Designing a minibinder for a COQ10 START domain protein

We start with a 71-residue minibinder that lays its fourth strand alongside a strand of its target, the coenzyme Q-binding protein COQ10 START domain-containing protein from Gammaproteobacteria.

The target sequence: MTEIIKSAIVPYSAHDMRQLVNNVPAYPEFLKWCEHGYILDSFASGYEAGMLVKIKGIRVDFSTVNTLIDDVDFLAVAMTLSKGPFRRLQGYWRFIHLSELGSKVQLELSYEIKSKMIGRMFAKGFDQVASQLVSDFVRRAGDVYA

The starting binder: DKVYKFNVKPDGKYELMEVEYDEETGEYTVAVEDEDGEEYVFSFFYDEDPDREELKELAFKKFEEFLERVK

The two are predicted to dock like this:
Amino acid sequence: MTEIIKSAIVPYSAHDMRQLVNNVPAYPEFLKWCEHGYILDSFASGYEAGMLVKIKGIRVDFSTVNTLIDDVDFLAVAMTLSKGPFRRLQGYWRFIHLSELGSKVQLELSYEIKSKMIGRMFAKGFDQVASQLVSDFVRRAGDVYA
Amino acid sequence: DKVYKFNVKPDGKYELMEVEYDEETGEYTVAVEDEDGEEYVFSFFYDEDPDREELKELAFKKFEEFLERVK
């Protein structure tokens, strides 16, 4: 079981940062390991999104149900596994308002990959790319919002 | 968990390698290999209890639907 807790302070609003995370179809533009991102369903409370991840010659498809949370102090995206070769997967993005133009981005992510079909090389590679998610989105924000 | 090994090419191109059923979650996980030897792994849920031949046909149909989504 892998746990990742990362944060960064950025000169972009909480709303803008959540919008980047919600734009799953754009993930292949800046995440090299993501070949496709797609929205599978939409709800009043959020959406179901999936992606095709390629690592070490193995392509794994999985999806999550993403629930949008609005609070006075922060915006959030709560992610739970819908489909995929994980024993479990859950994530929590938090975008804490610091000013109209600045925010603190936090990610808490935990998962356990089923090992029988995927193998340890994929699992180690996925751990590496997942640990870089916050920095990848911060870099993307600089490209999109600068 | 139940594992079904097929190793067949229903369309002559992609090889359906195996399907695993997770008895705790009810989820089927499928491995398919393309002509270049690269592996695709995806999952689906199904409400009925298919026998082996039904599962083979179902899993490959689900793979075809998945391919249309990513192509």

Binder residues E39 and V41 pair backbone to backbone with the target strand carrying R59 and D61. The binder's second and third strands reach target K114 and M117, while its helix rests against target H36, Y38, L40 and L52.

Every structure here is modeled, so each effect on binding is a prediction and not a measurement. Each variant is made from, and compared with, the best design so far, which we call the template.

1. We begin with S43N, in the binder's fourth strand, where serine rests against target G84. The predicted verdict is detrimental, so we keep serine. Asparagine touches both G84 and P85, and these contacts alone don't explain the loss.

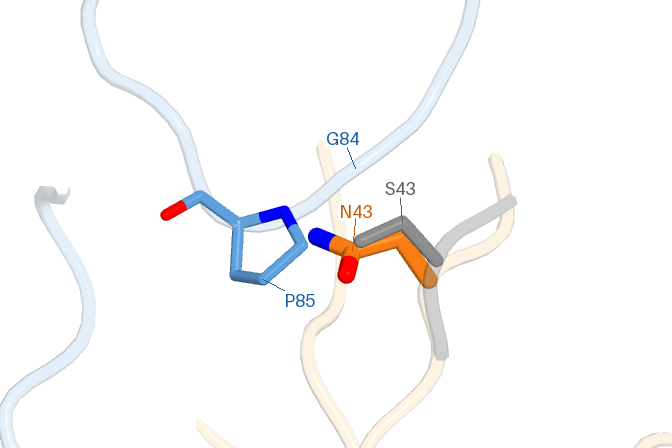
S43N beside target G84 and P85, with the old side chain gray, the new one orange and target residues blue. In every panel, a dashed line is a polar contact in that particular model; the discussion ignores those that don't recur across predictions.

2. Next come V19L, D22S and F45Q together. In the second strand, V19 has no steady target contact and D22 forms a salt bridge with target K114; loop residue F45 lies against target K83. This set seems to hurt predicted binding and is dropped. L19 grazes target M117, S22 only brushes K114, and Q45 loses touch. Elsewhere, binder E24 gains a salt bridge to target R87, while E27 loses its hydrogen bond to target G84. The lost contacts may outweigh the gains, but we cannot blame any single mutation.

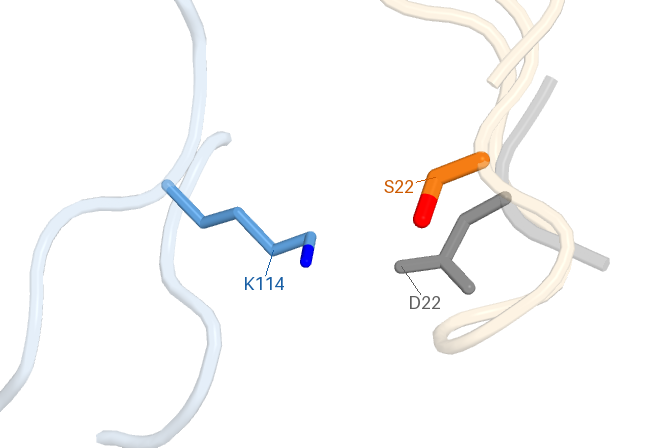
D22S, shown with target K114.

3. Now take E18F, D22E and Y40D, whose original side chains meet target M117, K114 and R59, respectively. Bearing these mutations, the binder is predicted to bind less strongly, and the template stands. No reliable bound arrangement emerges, so we have no new contacts to interpret.

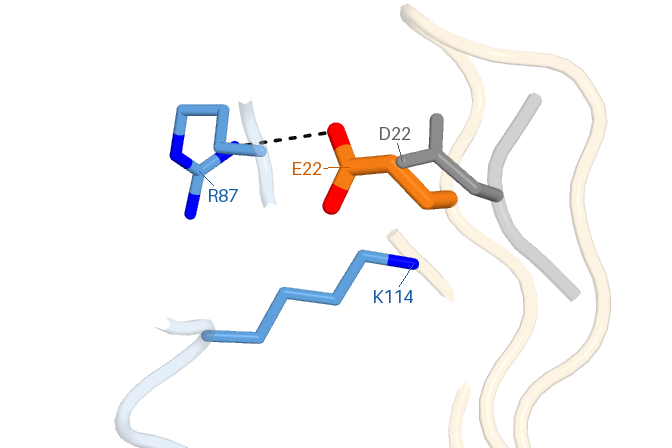
D22E near target R87 and K114.

4. Here we examine T29W, in the third strand, where threonine touches target M117. Predicted binding is greatly diminished, and threonine stays. The binder can no longer be placed with confidence; perhaps the large indole ring has no room here.

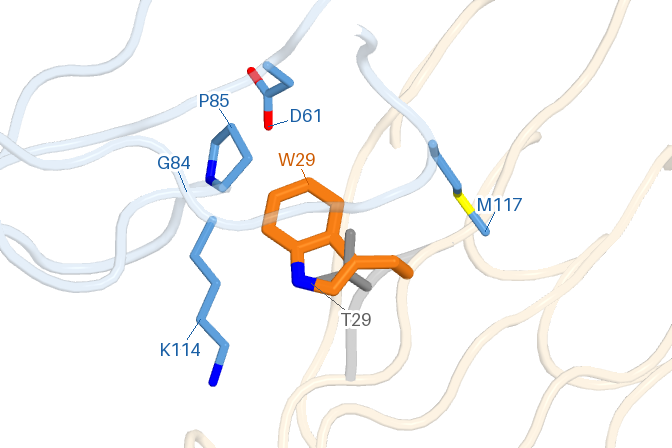
T29W among target D61, G84, P85, K114 and M117.

5. Y40E replaces a fourth-strand tyrosine that lies against target R59. The computed verdict is strongly detrimental, so we discard it. The modeled complex becomes uncertain. An acid beside arginine sounds attractive, but the broad ring surface probably matters more than an opposite charge.

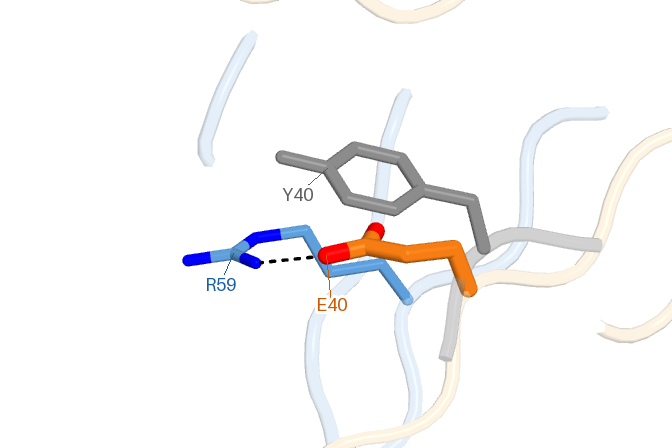
Y40E beside target R59.

6. V19R puts a long, charged side chain in the second strand, where valine makes no steady target contact. It seems to hurt predicted binding badly, and we keep valine. With no dependable pose, we can only speculate that arginine disturbs the binder's own fold or its approach to the target.

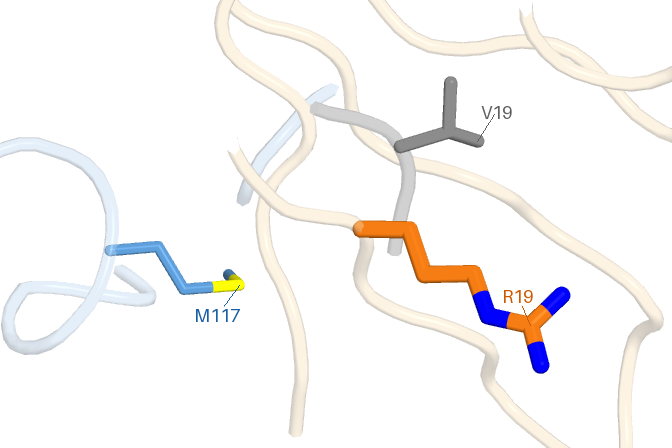
V19R, shown with target M117.

7. V41T alters a residue whose backbone pairs with target R59 and D61 and whose side chain nestles against V60 and P85. Bearing this mutation, the binder is expected to bind far less strongly, so valine stays. The docking is now uncertain. Threonine is nearly valine's shape, which suggests that this spot tolerates a hydroxyl poorly in place of a methyl.

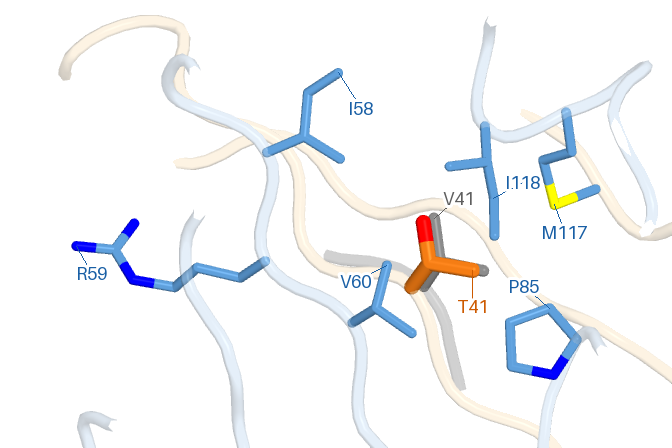
V41T among target I58, R59, V60, P85, M117 and I118.

8. Here we look at V70S, at the end of the helix. Valine touches target H36 and L52, and its backbone hydrogen-bonds to H36. Modeled binding is diminished, and the template stands. Serine keeps the H36 interactions but loses L52, so that hydrophobic contact probably helps.

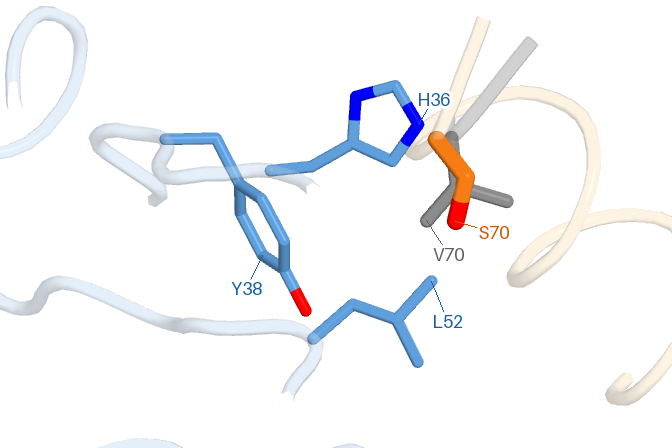
V70S near target H36, Y38 and L52.

9. T29N returns to the threonine that touches target M117. The predicted verdict is roughly inconsequential, and we don't carry it forward. Asparagine keeps M117 and adds P85, while binder D1, E24 and V41 also gain contacts. Set beside tryptophan, this suggests that the position accepts modest side chains, and it reminds us that extra contacts need not pay.

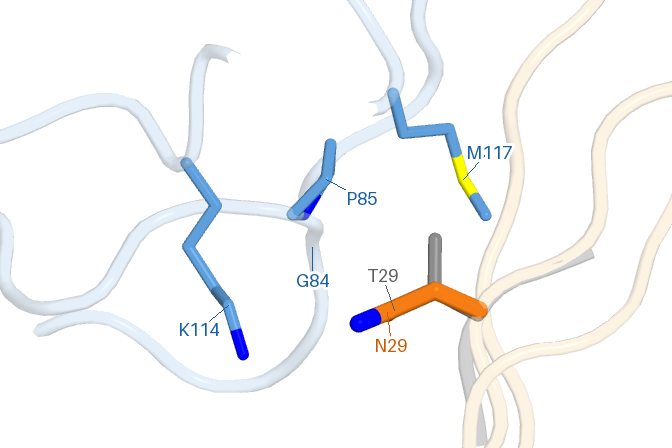
T29N with target G84, P85, K114 and M117.

10. Y40W enlarges the ring lying against target R59. It seems to help predicted binding, and this variant becomes the template. Tryptophan stays on R59, and binder E38 now touches target G57. A broader aromatic face plausibly covers the arginine better, which fits the large loss with glutamate.

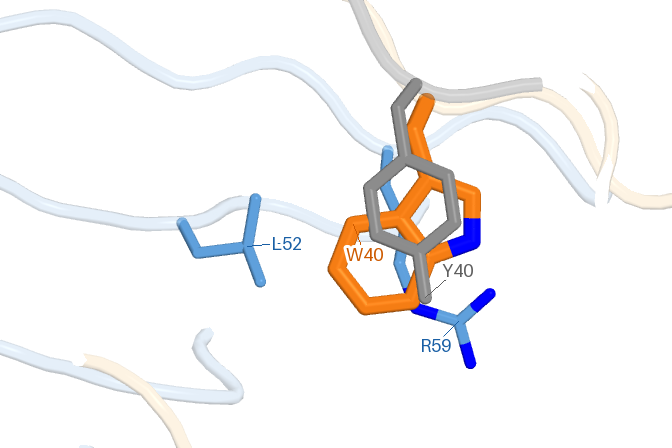
Y40W beside target L52 and R59.

11. F66L shrinks a helix residue that contacts target L52 and D61. Bearing leucine, the binder is predicted to bind more strongly, so F66L joins the template. Leucine keeps only D61, while binder E38 loses target G57 and binder V41 loses target V60. The contacts don't explain this gain.

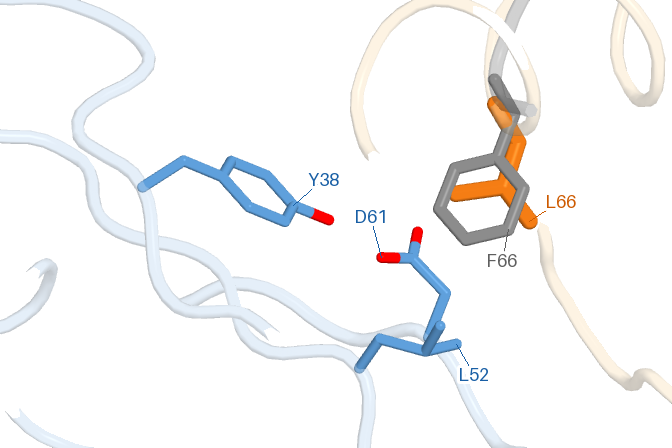
F66L near target Y38, L52 and D61.

12. Here we examine E39Y. The glutamate meets target G57 and R59 only through backbone hydrogen bonds. Computed binding is enhanced, and we keep the mutation. Tyrosine preserves the pairing and leans on target I58, so it may add nonpolar packing across the paired strands. The E38 contact with target G57 also returns.

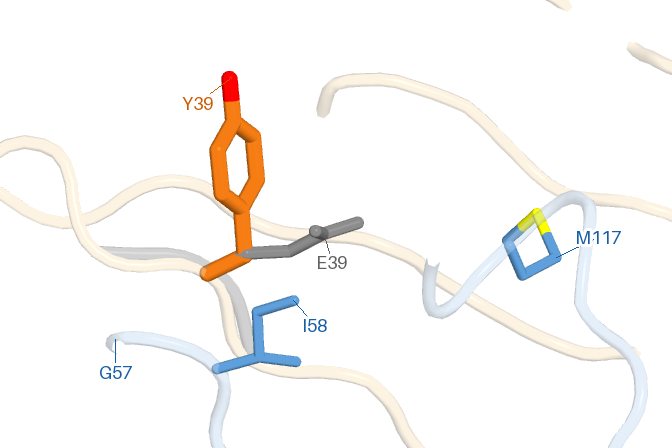
E39Y with target G57, I58 and M117.

13. Now we combine V41E, S43H and R69M. V41 pairs with the target strand and touches P85, S43 touches target G84, and helix residue R69 meets target Y38 and forms a salt bridge with D61. The predicted verdict is strongly detrimental, and none is kept. No trustworthy pose remains. Burying a charge at position 41 is a plausible cause, given V41T, but the other mutations may contribute.

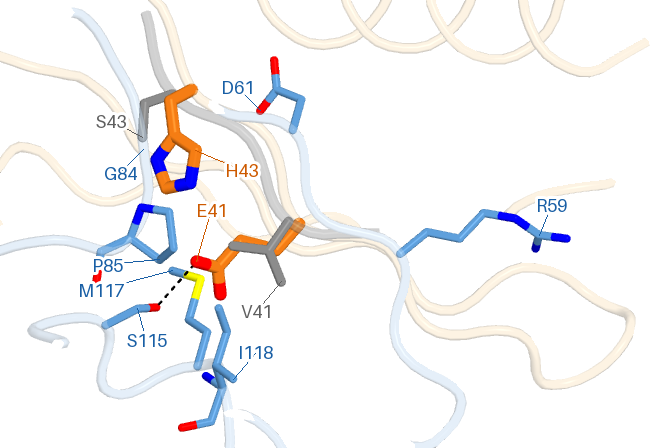
V41E and S43H among target R59, D61, G84, P85, S115, M117 and I118.

14. Next are T29N, A31L and D51S. In the third strand, T29 touches target M117 and A31 only grazes it; loop residue D51 has no steady target contact. The set seems about neutral for predicted binding, so the template stands. N29 adds target P85 and L31 settles against M117. Binder E24 gains a salt bridge to target R87 as E27 loses its own to K114, so gains and losses may cancel.

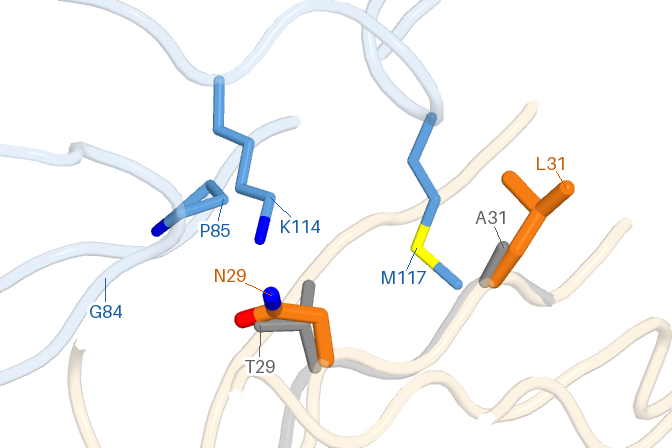
T29N and A31L near target G84, P85, K114 and M117.

15. E38P replaces a fourth-strand glutamate that forms salt bridges with target K54 and R59 and touches G57. Bearing proline, the binder is expected to bind far less strongly, so glutamate stays. Only the G57 contact survives. Losing the charge pairing probably matters, and proline may also distort the strand.

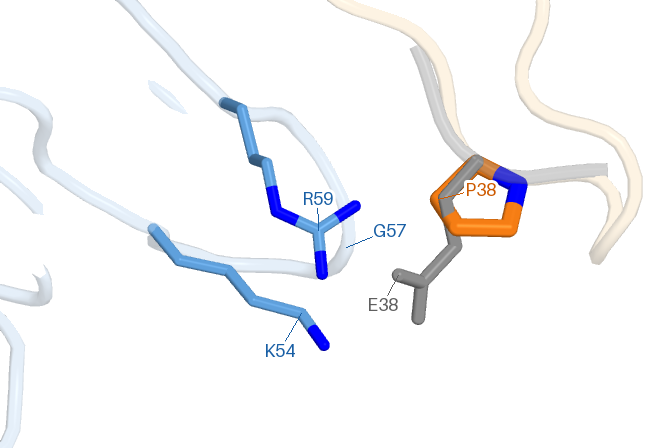
E38P beside target K54, G57 and R59.

16. Here we examine E27M, A31L and E48K. Third-strand E27 hydrogen-bonds to the backbone of target G84 and pairs with K114, A31 grazes target M117, and loop residue E48 has no steady target contact. Predicted binding is enhanced, and all three enter the template. M27 lies against target K83 and G84, L31 meets M117, and K48 stays out of contact, while binder D22 now presses against K114. Added nonpolar packing may be responsible, but no mutation is isolated, and A31L also appears in a neutral variant.

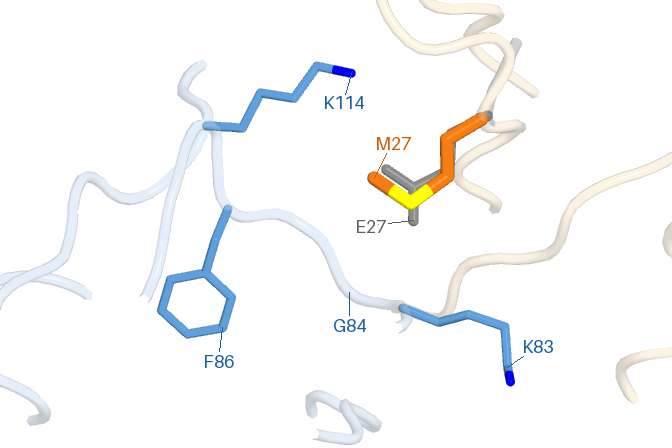
E27M among target K83, G84, F86 and K114.

That last variant is our best overall. It carries E27M, A31L, E39Y, Y40W, E48K and F66L, its interface is confidently modeled, and its predicted binding is far better than that of the starting design.

Its sequence: DKVYKFNVKPDGKYELMEVEYDEETGMYTVLVEDEDGEYWVFSFFYDKDPDREELKELAFKKFEELLERVK

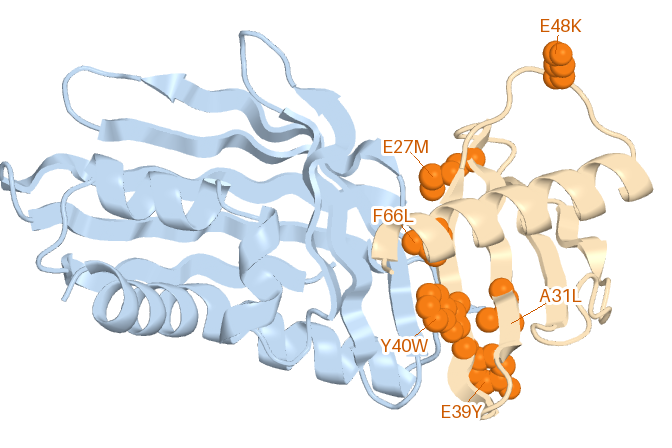
The whole final complex, with the target pale blue, the binder pale orange and side chains that differ from the start as orange spheres.

So what does this target want? The predictions favor a binder strand paired with target G57, R59 and D61. Along it, they favor an acid at 38 for target K54 and R59, a large aromatic at 40 against R59, nonpolar valine at 41 and small serine at 43. Tyrosine is preferred to glutamate at 39, although its I58 contact does not persist in the final model.

On the binder's helix, leucine is favored over phenylalanine at 66 and valine over serine at 70. Binder R69 and D22 retain salt bridges to target D61 and K114, though neither is tested alone. Nonpolar side chains at 27 and 31, facing target K83, G84 and M117, have support only as part of a combination.

The predictions argue most strongly against proline at 38, an acid at 40, a polar side chain at 41, tryptophan at 29 and arginine at 19.